# Antibody mutations against Na(+)-translocating NADH-quinone reductase subunit F

The target is Na(+)-translocating NADH-quinone reductase subunit F from Bacteroidota.

Target sequence: MNIVGRELEADGFEFMAVNSKPKKNPQFMCLKEKKLHFIVVRNVVYPKNPRAYDTVFMKKMKENAEKFEARAYYAGVGLSNATDQKLPVSLNEDYVVDYDGLIEV

Starting antibody Fv, numbered sequentially along each chain: VH: EVQLVQSGAEVKKPGSSVKVSCKASGGIFSDFIISWVRQAPGQGLEWMGGYWIFSEGSNYAQKFQGRVTITADESTSTAYMELSSLRSEDTAVYYCARLTIGHNKVTGDPILYLEYWGQGTLVTVSS VL: DIQMTQSPSSLSASVGDRVTITCRASQSIDSDLNWYQQKPGKAPKLLIYDASSLQSGVPSRFSGSGSGTDFTLTISSLQPEDFATYYCQQSYSFPWTFGQGTKLEIK

Here is the predicted structure of the unmutated complex.
């Protein structure tokens, strides 16, 4: 799927469900070390901070996760133009990824 | 108590599609995780896939990937399984079942089991 | 995929007998093993989850044991309503898989 999905797979997560539909969350529901993880993925374009998440939305996601005794996580994927970070990120242009793993909410 | 009621038997031609419904009651449908399991005549049980109602997330057995689609309609508390490109080998009883996630009291580990089952829907594929 | 092999494939027994059905996984599945009972024309019914935990409403004559690769379902004193087909199922990894079933018949 994307960098988050590939990194999860490489880290030994087993996917219970994957969601590729627009505006549906979470994107991944998976197991690692016998713990259920609900993971919301967001692509965040420079100059916005990819580690800053919508706290109201993520609180709701945490409540949904708790119904299943799961933990909720945010994965922010920062994107910027590879030539100049002040230029827009567009299709068919090079870009830089700034991703620093899962943040538990 | 949770109940799952499925649509009636169907007879289909090879190459066509079938869509089986599974109406749920006795709980909060958005919290349901629905699995579909089939059983060919005189054979054992075969898990096809699962679907999380609230997120619309899915996981399909590789054998059925590309032919099976599980969906749901929250307004009617109904899940659906659609199987396309039908073959005679797809003749089976199709069950919906609700997955329960419990936890081991000693280890805390999640425990996954199919606790509630629909009555089954016979799909016959014949030329 | 994890293969689940049940033994025996069929079994004839009398009311009152002690019956043991085994299930072997092709790799360790810890305790992630469920048992289901299915009567003709009916949906499967959960009996045992997590190898040994008895589902609510299931008679105490049913018990399960095992971990790793070898699991057993035991009926301590067979009753007339216990004649059915029994399936084990692993929930350790996807795809979830069932054993081929054990048909228990009156002799």
């Amino acid at each position: 799927m994307n960098i988050v999905g590939r990194e999860l797979e490489a880290d030994g997560f087993e996917f219970m469900a994957v969601n590729s539909k627009p505006k549906k969350n979470p994107q991944f529901m998976c197991l690692k070390e016998k713990k259920l993880h609900f993971i919301v993925v967001r692509n965040v374009v420079y100059p916005k901070n990819p580690r800053a998440y919508d706290t109201v939305f993520m609180k709701k996601m945490k409540e949904n996760a708790e119904k299943f005794e799961a933990r909720a996580y945010y994965a922010g994927v920062g994107l910027s133009n590879a030539t100049d970070q002040k230029l827009p990120v567009s299709l068919n242009e090079d870009y830089v990824v700034d991703y620093d793993g899962l943040i538990e909410v | 108590e949770v109940q799952l009621v499925q649509s009636g038997a169907e007879v289909k031609k090879p190459g066509s599609s079938v869509k089986v419904s599974c109406k749920a009651s006795g709980g909060i449908f958005s919290d349901f995780i629905i699995s579909w399991v089939r059983q060919a005549p005189g054979q054992g049980l075969e898990w096809m896939g699962g679907y999380w109602i609230f997120s619309e997330g899915s996981n399909y057995a590789q054998k059925f990937q590309g032919r099976v689609t599980i969906t749901a309609d929250e307004s009617t508390s109904t899940a659906y399984m659609e199987l396309s490109s039908l073959r005679s080998e797809d003749t089976a009883v199709y069950y919906c079942a609700r997955l329960t996630i419990g936890h081991n009291k000693v280890t805390g580990d999640p425990i996954l089991y199919l606790e509630y089952w629909g009555q089954g829907t016979l799909v016959t594929v014949s030329s | 995929d994890i293969q689940m092999t049940q033994s025996p494939s069929s079994l004839s027994a009398s009311v009152g007998d002690r019956v043991t059905i085994t299930c072997r996984a092709s790799q360790s599945i810890d305790s992630d093993l469920n048992w289901y009972q299915q009567k003709p024309g009916k949906a499967p019914k959960l009996l045992i989850y997590d190898a040994s935990s008895l589902q609510s409403g299931v008679p105490s004559r049913f018990s399960g044991s095992g971990s790793g690769t070898d699991f057993t379902l035991t009926i301590s004193s067979l009753q007339p309503e216990d004649f059915a087909t029994y399936y084990c199922q692993q929930s350790y990894s996807f795809p979830w898989t069932f054993g081929q079933g054990t048909k228990l018949e009156i002799k």

All structures and binding changes here are computed predictions, not measurements.

## The heavy loops and the target's strands

What do heavy S58T, N104D and D109N do together with light S53T? They give a predicted gain and become the working design. Heavy T58 keeps the backbone hydrogen bond to target V18, heavy N109 still rests against target K34, and the other mutated residues make no lasting contact. Heavy H103 gains a hydrogen bond to the target F68 backbone, but no single mutation can be credited.

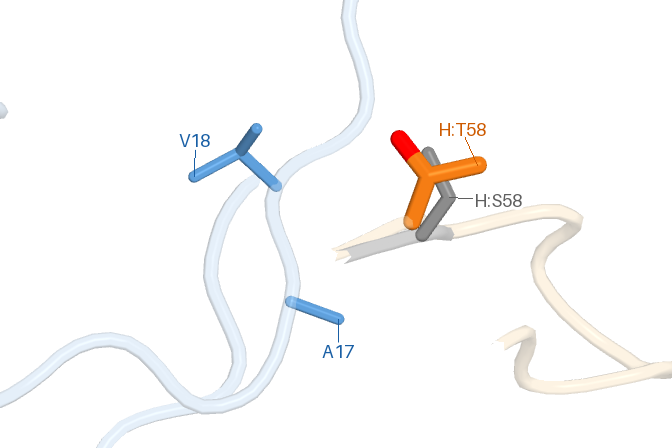
Heavy S58T beside target A17 and V18, with the old side chain gray, the new one orange and the target blue. The close-ups each come from a single predicted structure, whose polar contacts are dashed; only those that persist from model to model count as bonds in the text.

How does that design take heavy D31N, W52F and T58A with light F94Y? The mutant is predicted to impair binding. Heavy N31 loses the salt bridge to target K67, and heavy F52 meets the same hydrophobic patch with a smaller ring. Either could matter, while heavy A58 preserves the backbone bond.

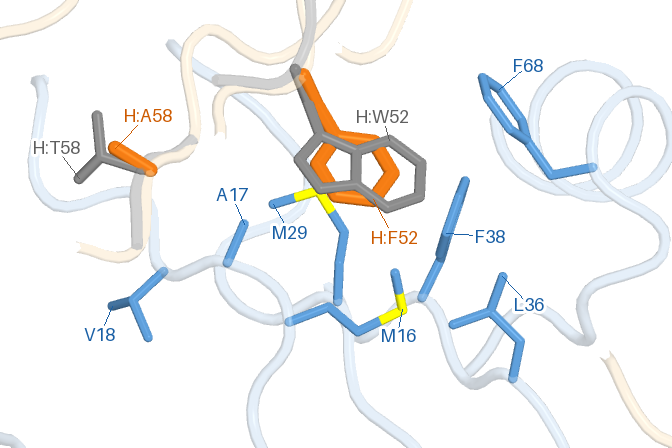
Heavy W52F and T58A among target M16, A17, V18, M29, F38 and F68.

What about heavy F54L, S55E, G57M and N59L? The predicted loss is large, and the complex cannot be modelled reliably. Heavy F54 had covered target P26, M29, F38 and F68, and leucine lacks the amide with which heavy N59 bonded to the target backbone. Methionine may also crowd the space around heavy G57.

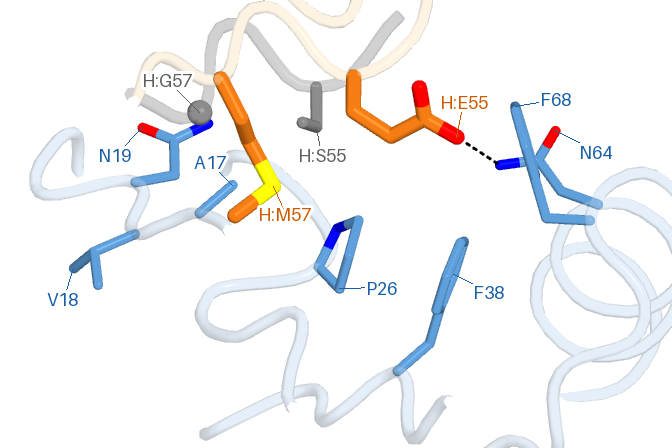
Heavy G57M and S55E near target A17, V18, N19 and P26.

Can the interface accommodate heavy G57K and T58Y with light D32K and F94L? A large loss is predicted, with no trustworthy structure. Light D32 had formed a salt bridge with target K34, so lysine there plausibly turns attraction into repulsion. Both heavy mutations also add bulk beside target V18.

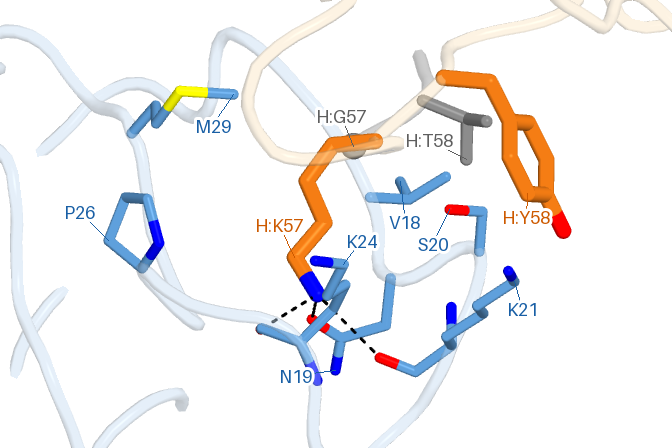
Heavy G57K and T58Y near target V18, N19, K21 and K24.

What follows from heavy E56P and L99K? They are predicted to impair binding severely, leaving the binding arrangement uncertain. Proline removes the salt bridges from heavy E56 to target K21 and K24 and restricts the backbone. Lysine brings a charge to a position that had grazed hydrophobic target M16.

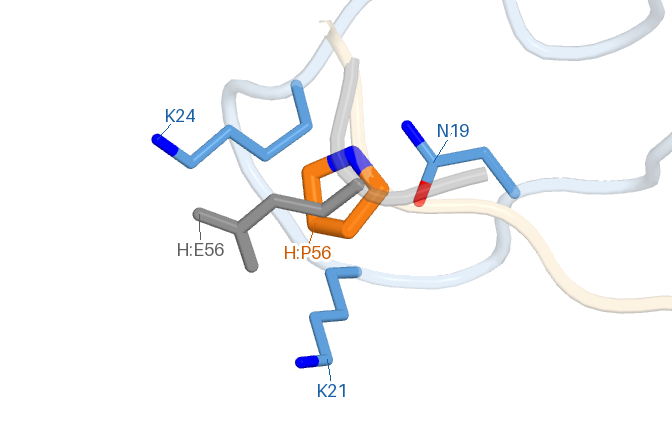
Heavy E56P near target N19, K21 and K24.

How do heavy T58F and light D32V fare? The result is a predicted loss. Heavy F58 retains the backbone bond to target V18, but light V32 cannot form the salt bridge to target K34, a likely cost. Heavy H103 also loses its bond to the target F68 backbone.

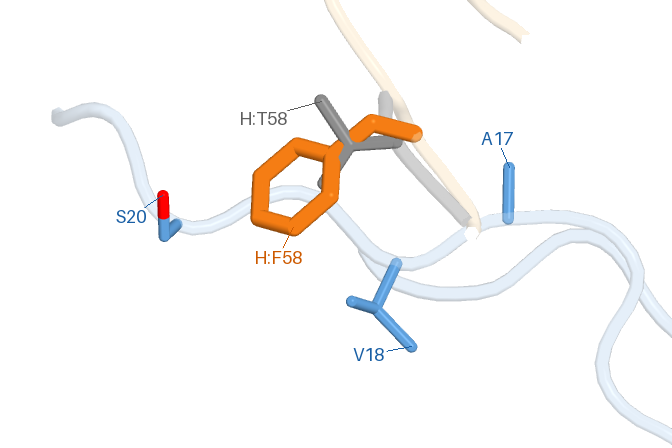
Heavy T58F beside target A17, V18 and S20.

What happens with heavy S55T and light F94Y? The pair is predicted to improve binding and joins the working design. Heavy T55 keeps the backbone hydrogen bond to target N19 and now nestles against target P26, M29 and F38, plausibly through its added methyl group. Heavy F54 leaves those residues and picks up target N64. Light Y94 makes much the same contacts as phenylalanine, though the two effects cannot be separated.

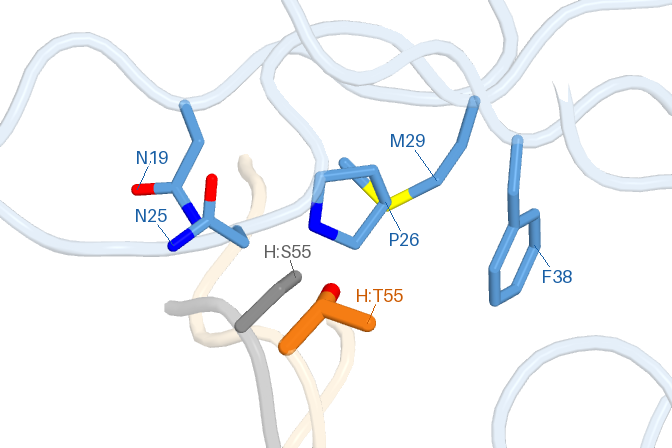
Heavy S55T among target N19, P26, M29 and F38.

## CDR-H3 and the surrounding loops

What is the effect of heavy D31T and L99V? A large predicted loss, with no dependable model of the complex. In the working design, heavy D31 only brushes target F68 and heavy L99 only brushes target M16, so these contacts do not explain the result.

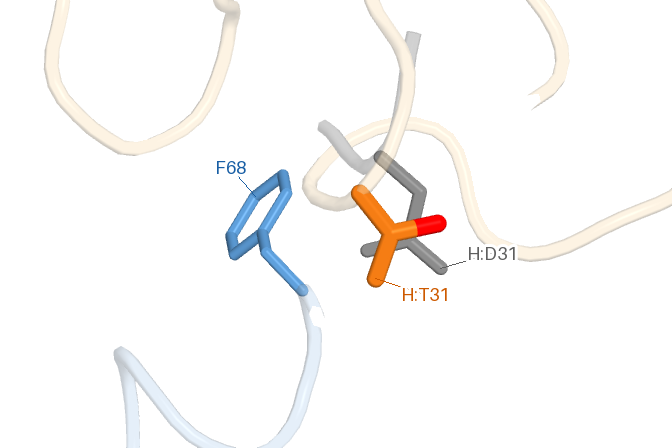
Heavy D31T near target F68.

What does heavy P110V do alone? It brings a predicted gain and is carried forward. Proline touched only target K34, whereas valine also reaches target L31 and forms a backbone hydrogen bond with K34. Proline has no backbone NH to donate, so replacing it probably helps the loop pair with the target. Nearby, heavy T107 and N109 gain hydrogen bonds to target K35.

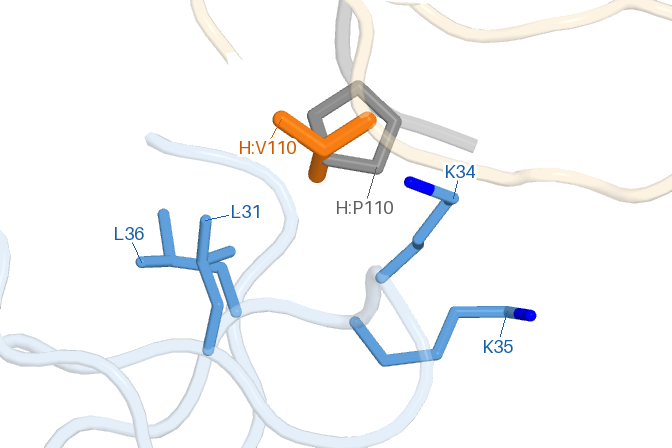
Heavy P110V beside target L31, K34, K35 and L36.

How does the updated working design respond to heavy W52K and I101Y? Predicted binding suffers a large loss, and no reliable structure emerges. Heavy W52 had spanned target M16, A17, M29, L36, F38 and F68, a nonpolar surface that probably suits lysine poorly. Tyrosine also adds bulk near target M16 and L36.

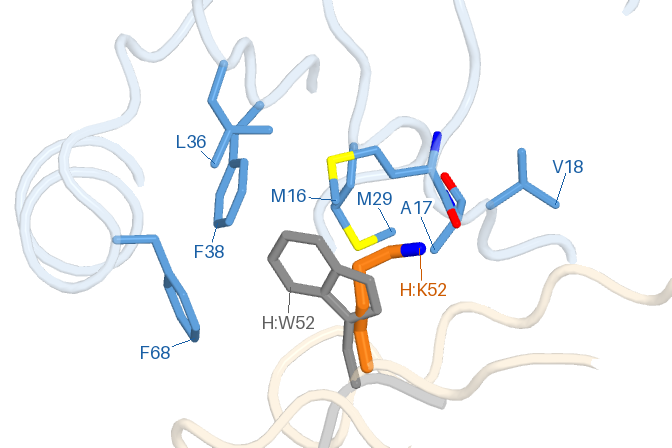
Heavy W52K, laid onto the earlier design's pose, among target M16, M29, L36, F38 and F68.

What comes of heavy D31Y, T55Q, N109W and V110I? Together they are predicted to impair binding greatly. Heavy Y31 gains contacts with target K67 and F68, and heavy I110 keeps the backbone bond. However, heavy W109 loses the hydrogen bond to target K35, and neither heavy Q55 nor W52 now reaches target F38. The new contacts apparently do not compensate.

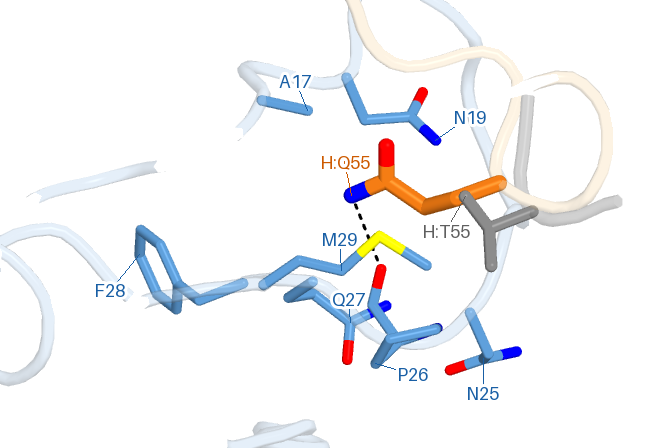
Heavy T55Q near target N19, N25, P26 and M29.

And heavy E56Q, G57A and I101V with light Y92Q? This mutant shows a predicted loss. Heavy Q56 trades the salt bridge to target K24 for a hydrogen bond, heavy A57 presses against target A17 and V18, and heavy V101 loses touch with the target. Heavy W52 slips off target L36 and F38. These changes may outweigh new bonds from light Q92 to target K34 and heavy D31 to target K67.

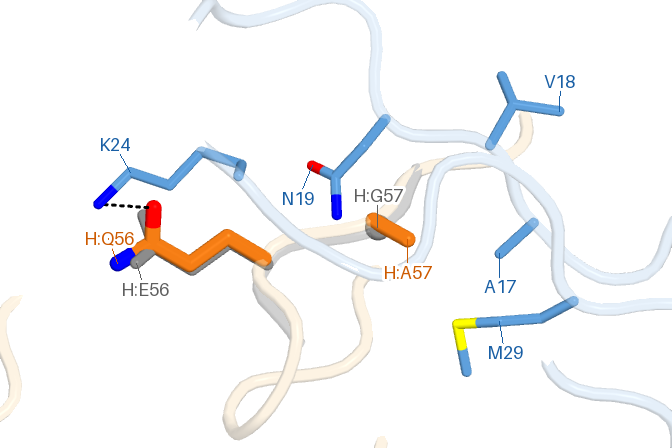
Heavy G57A and E56Q near target A17, V18, N19 and K24.

Where do heavy T55H, I101S, G108S and N109W lead? To a large predicted loss, with the antibody's placement unresolved. Histidine may fit poorly where heavy T55 met target P26, M29 and F38, and tryptophan replaces the amide that bonded to target K35. The serines replace residues with only faint contacts.

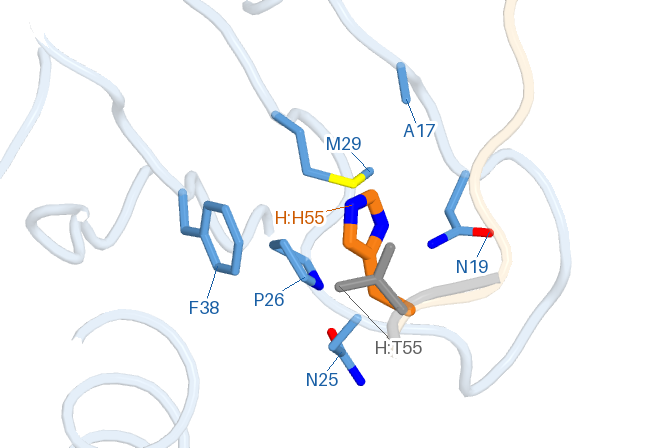
Heavy T55H, laid onto the earlier design's pose, near target N19, P26, M29 and F38.

## The surface around target M16 and the edge at K35

What do heavy F54Y, T55D and I101L do alongside light Y94H? They are predicted to impair binding. Heavy Y54 hydrogen-bonds to target N64, heavy L101 reaches target L36, and light H94 adds polar bonds to target E14 and F15. Yet heavy D55 loses target F38 and sets a charge beside nonpolar target P26 and M29, which may offset those additions.

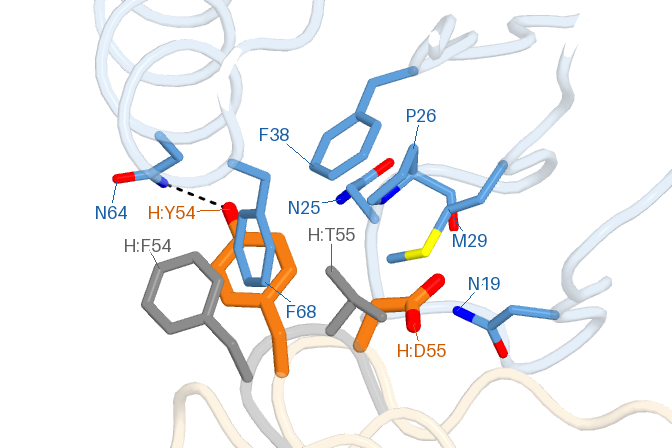
Heavy F54Y and T55D among target P26, M29, F38, N64 and F68.

How about heavy W52I and T58F with light S93D and Y94K? The model predicts a large loss. Heavy I52 retains only target A17 and M29 from the tryptophan's broad patch, and light K94 gives up the ring's contact with target M16. Light D93 puts a negative charge near target E14. Lost hydrophobic cover and repulsion probably both contribute, while heavy F58 keeps its backbone bond.

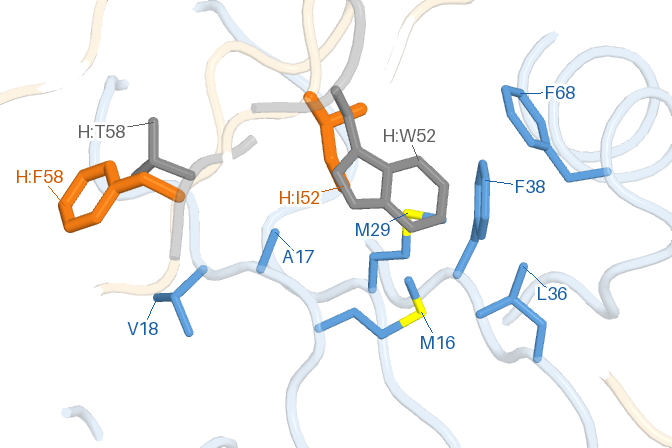
Heavy W52I and T58F among target M16, A17, V18, M29, F38 and F68.

What does heavy G108S do by itself? Predicted binding is essentially unchanged, and the working design keeps glycine. Either residue only skims target K34 and K35, so this mutation alone is unlikely to explain the earlier loss that included it.

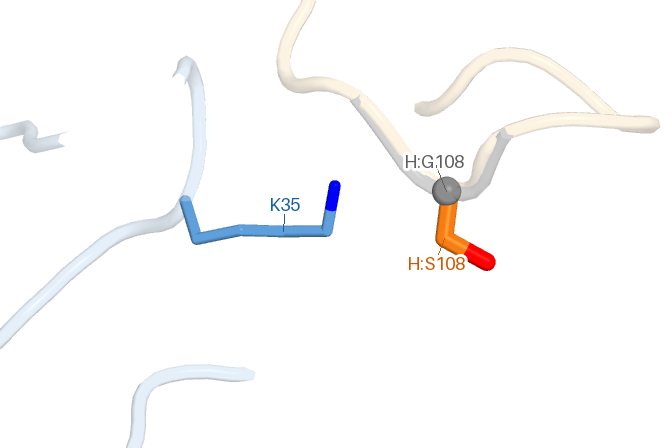
Heavy G108S near target K35.

How do heavy W52F, G57A and N109L combine with light Y94L? A predicted loss results. Heavy F52 falls short of target L36 and F38, and light L94 keeps target M16 but loses side-chain contact with target E14 and F15. Heavy A57 sits closer against the target, while the bonds from heavy positions 107 and 109 to target K35 disappear. Any of these could contribute.

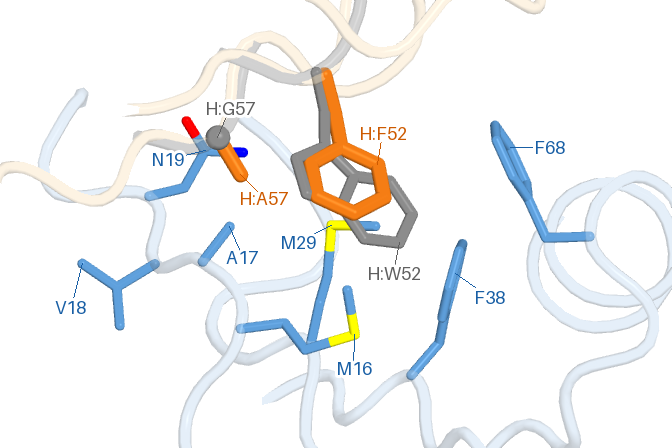
Heavy W52F and G57A among target M16, A17, V18, M29, F38 and F68.

What happens with heavy E56D, G57A, T58A and N109K? They are predicted to impair binding sharply. The shorter heavy D56 pairs with target K21 instead of K24, and heavy A58 loses the backbone bond to target V18. Alanine kept that bond earlier, so neighboring mutations may be shifting the loop. Heavy K109 brings positive charge near target K34 and K35, and the hydrogen bonds to K35 vanish.

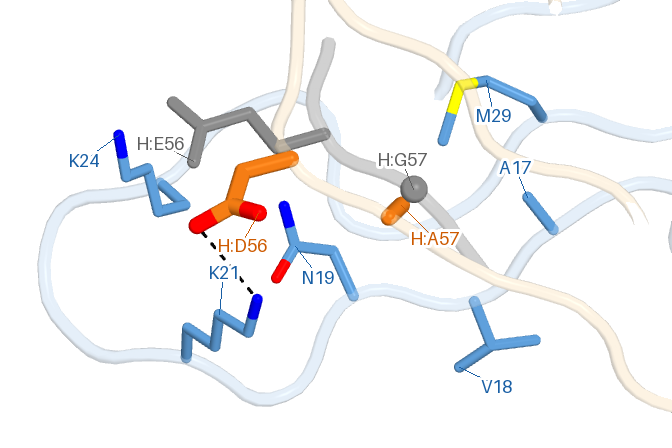
Heavy E56D and G57A near target V18, N19, K21 and K24.

## The whole interface

The best design carries heavy S55T, S58T, N104D, D109N and P110V with light S53T and F94Y. It shows a large predicted gain over the start, and its interface is modelled with confidence.

Final sequence: VH: EVQLVQSGAEVKKPGSSVKVSCKASGGIFSDFIISWVRQAPGQGLEWMGGYWIFTEGTNYAQKFQGRVTITADESTSTAYMELSSLRSEDTAVYYCARLTIGHDKVTGNVILYLEYWGQGTLVTVSS VL: DIQMTQSPSSLSASVGDRVTITCRASQSIDSDLNWYQQKPGKAPKLLIYDASTLQSGVPSRFSGSGSGTDFTLTISSLQPEDFATYYCQQSYSYPWTFGQGTKLEIK

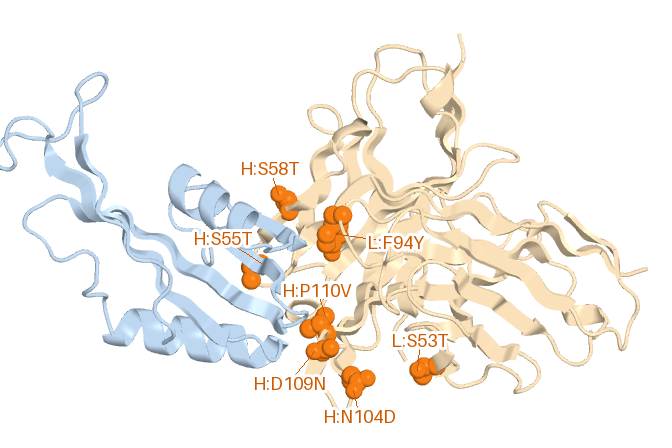
The final complex, with the target pale blue, the antibody pale orange and side chains that differ from the start as orange spheres.

The predictions favor broad hydrophobic cover of target M16, M29, L36, F38 and F68, supplied by tryptophan at heavy 52 with help from heavy F54, a compact threonine at heavy 55 and an aromatic ring at light 94. They also favor hydrogen bonds along the target backbone, from heavy T58 and N59 and from valine rather than proline at heavy 110, the only gain traced to a single mutation. Around this core, heavy E56 pairs with target K24, light D30 and D32 with target K34, heavy N109 with target K35, and heavy H103 with target E69.

The predictions disfavor shrinking heavy W52, enlarging heavy G57, putting bulky or charged residues at heavy 55, removing the acids that face target lysines, and placing like charges together. These cautions come from combined mutants, so each position's share remains uncertain.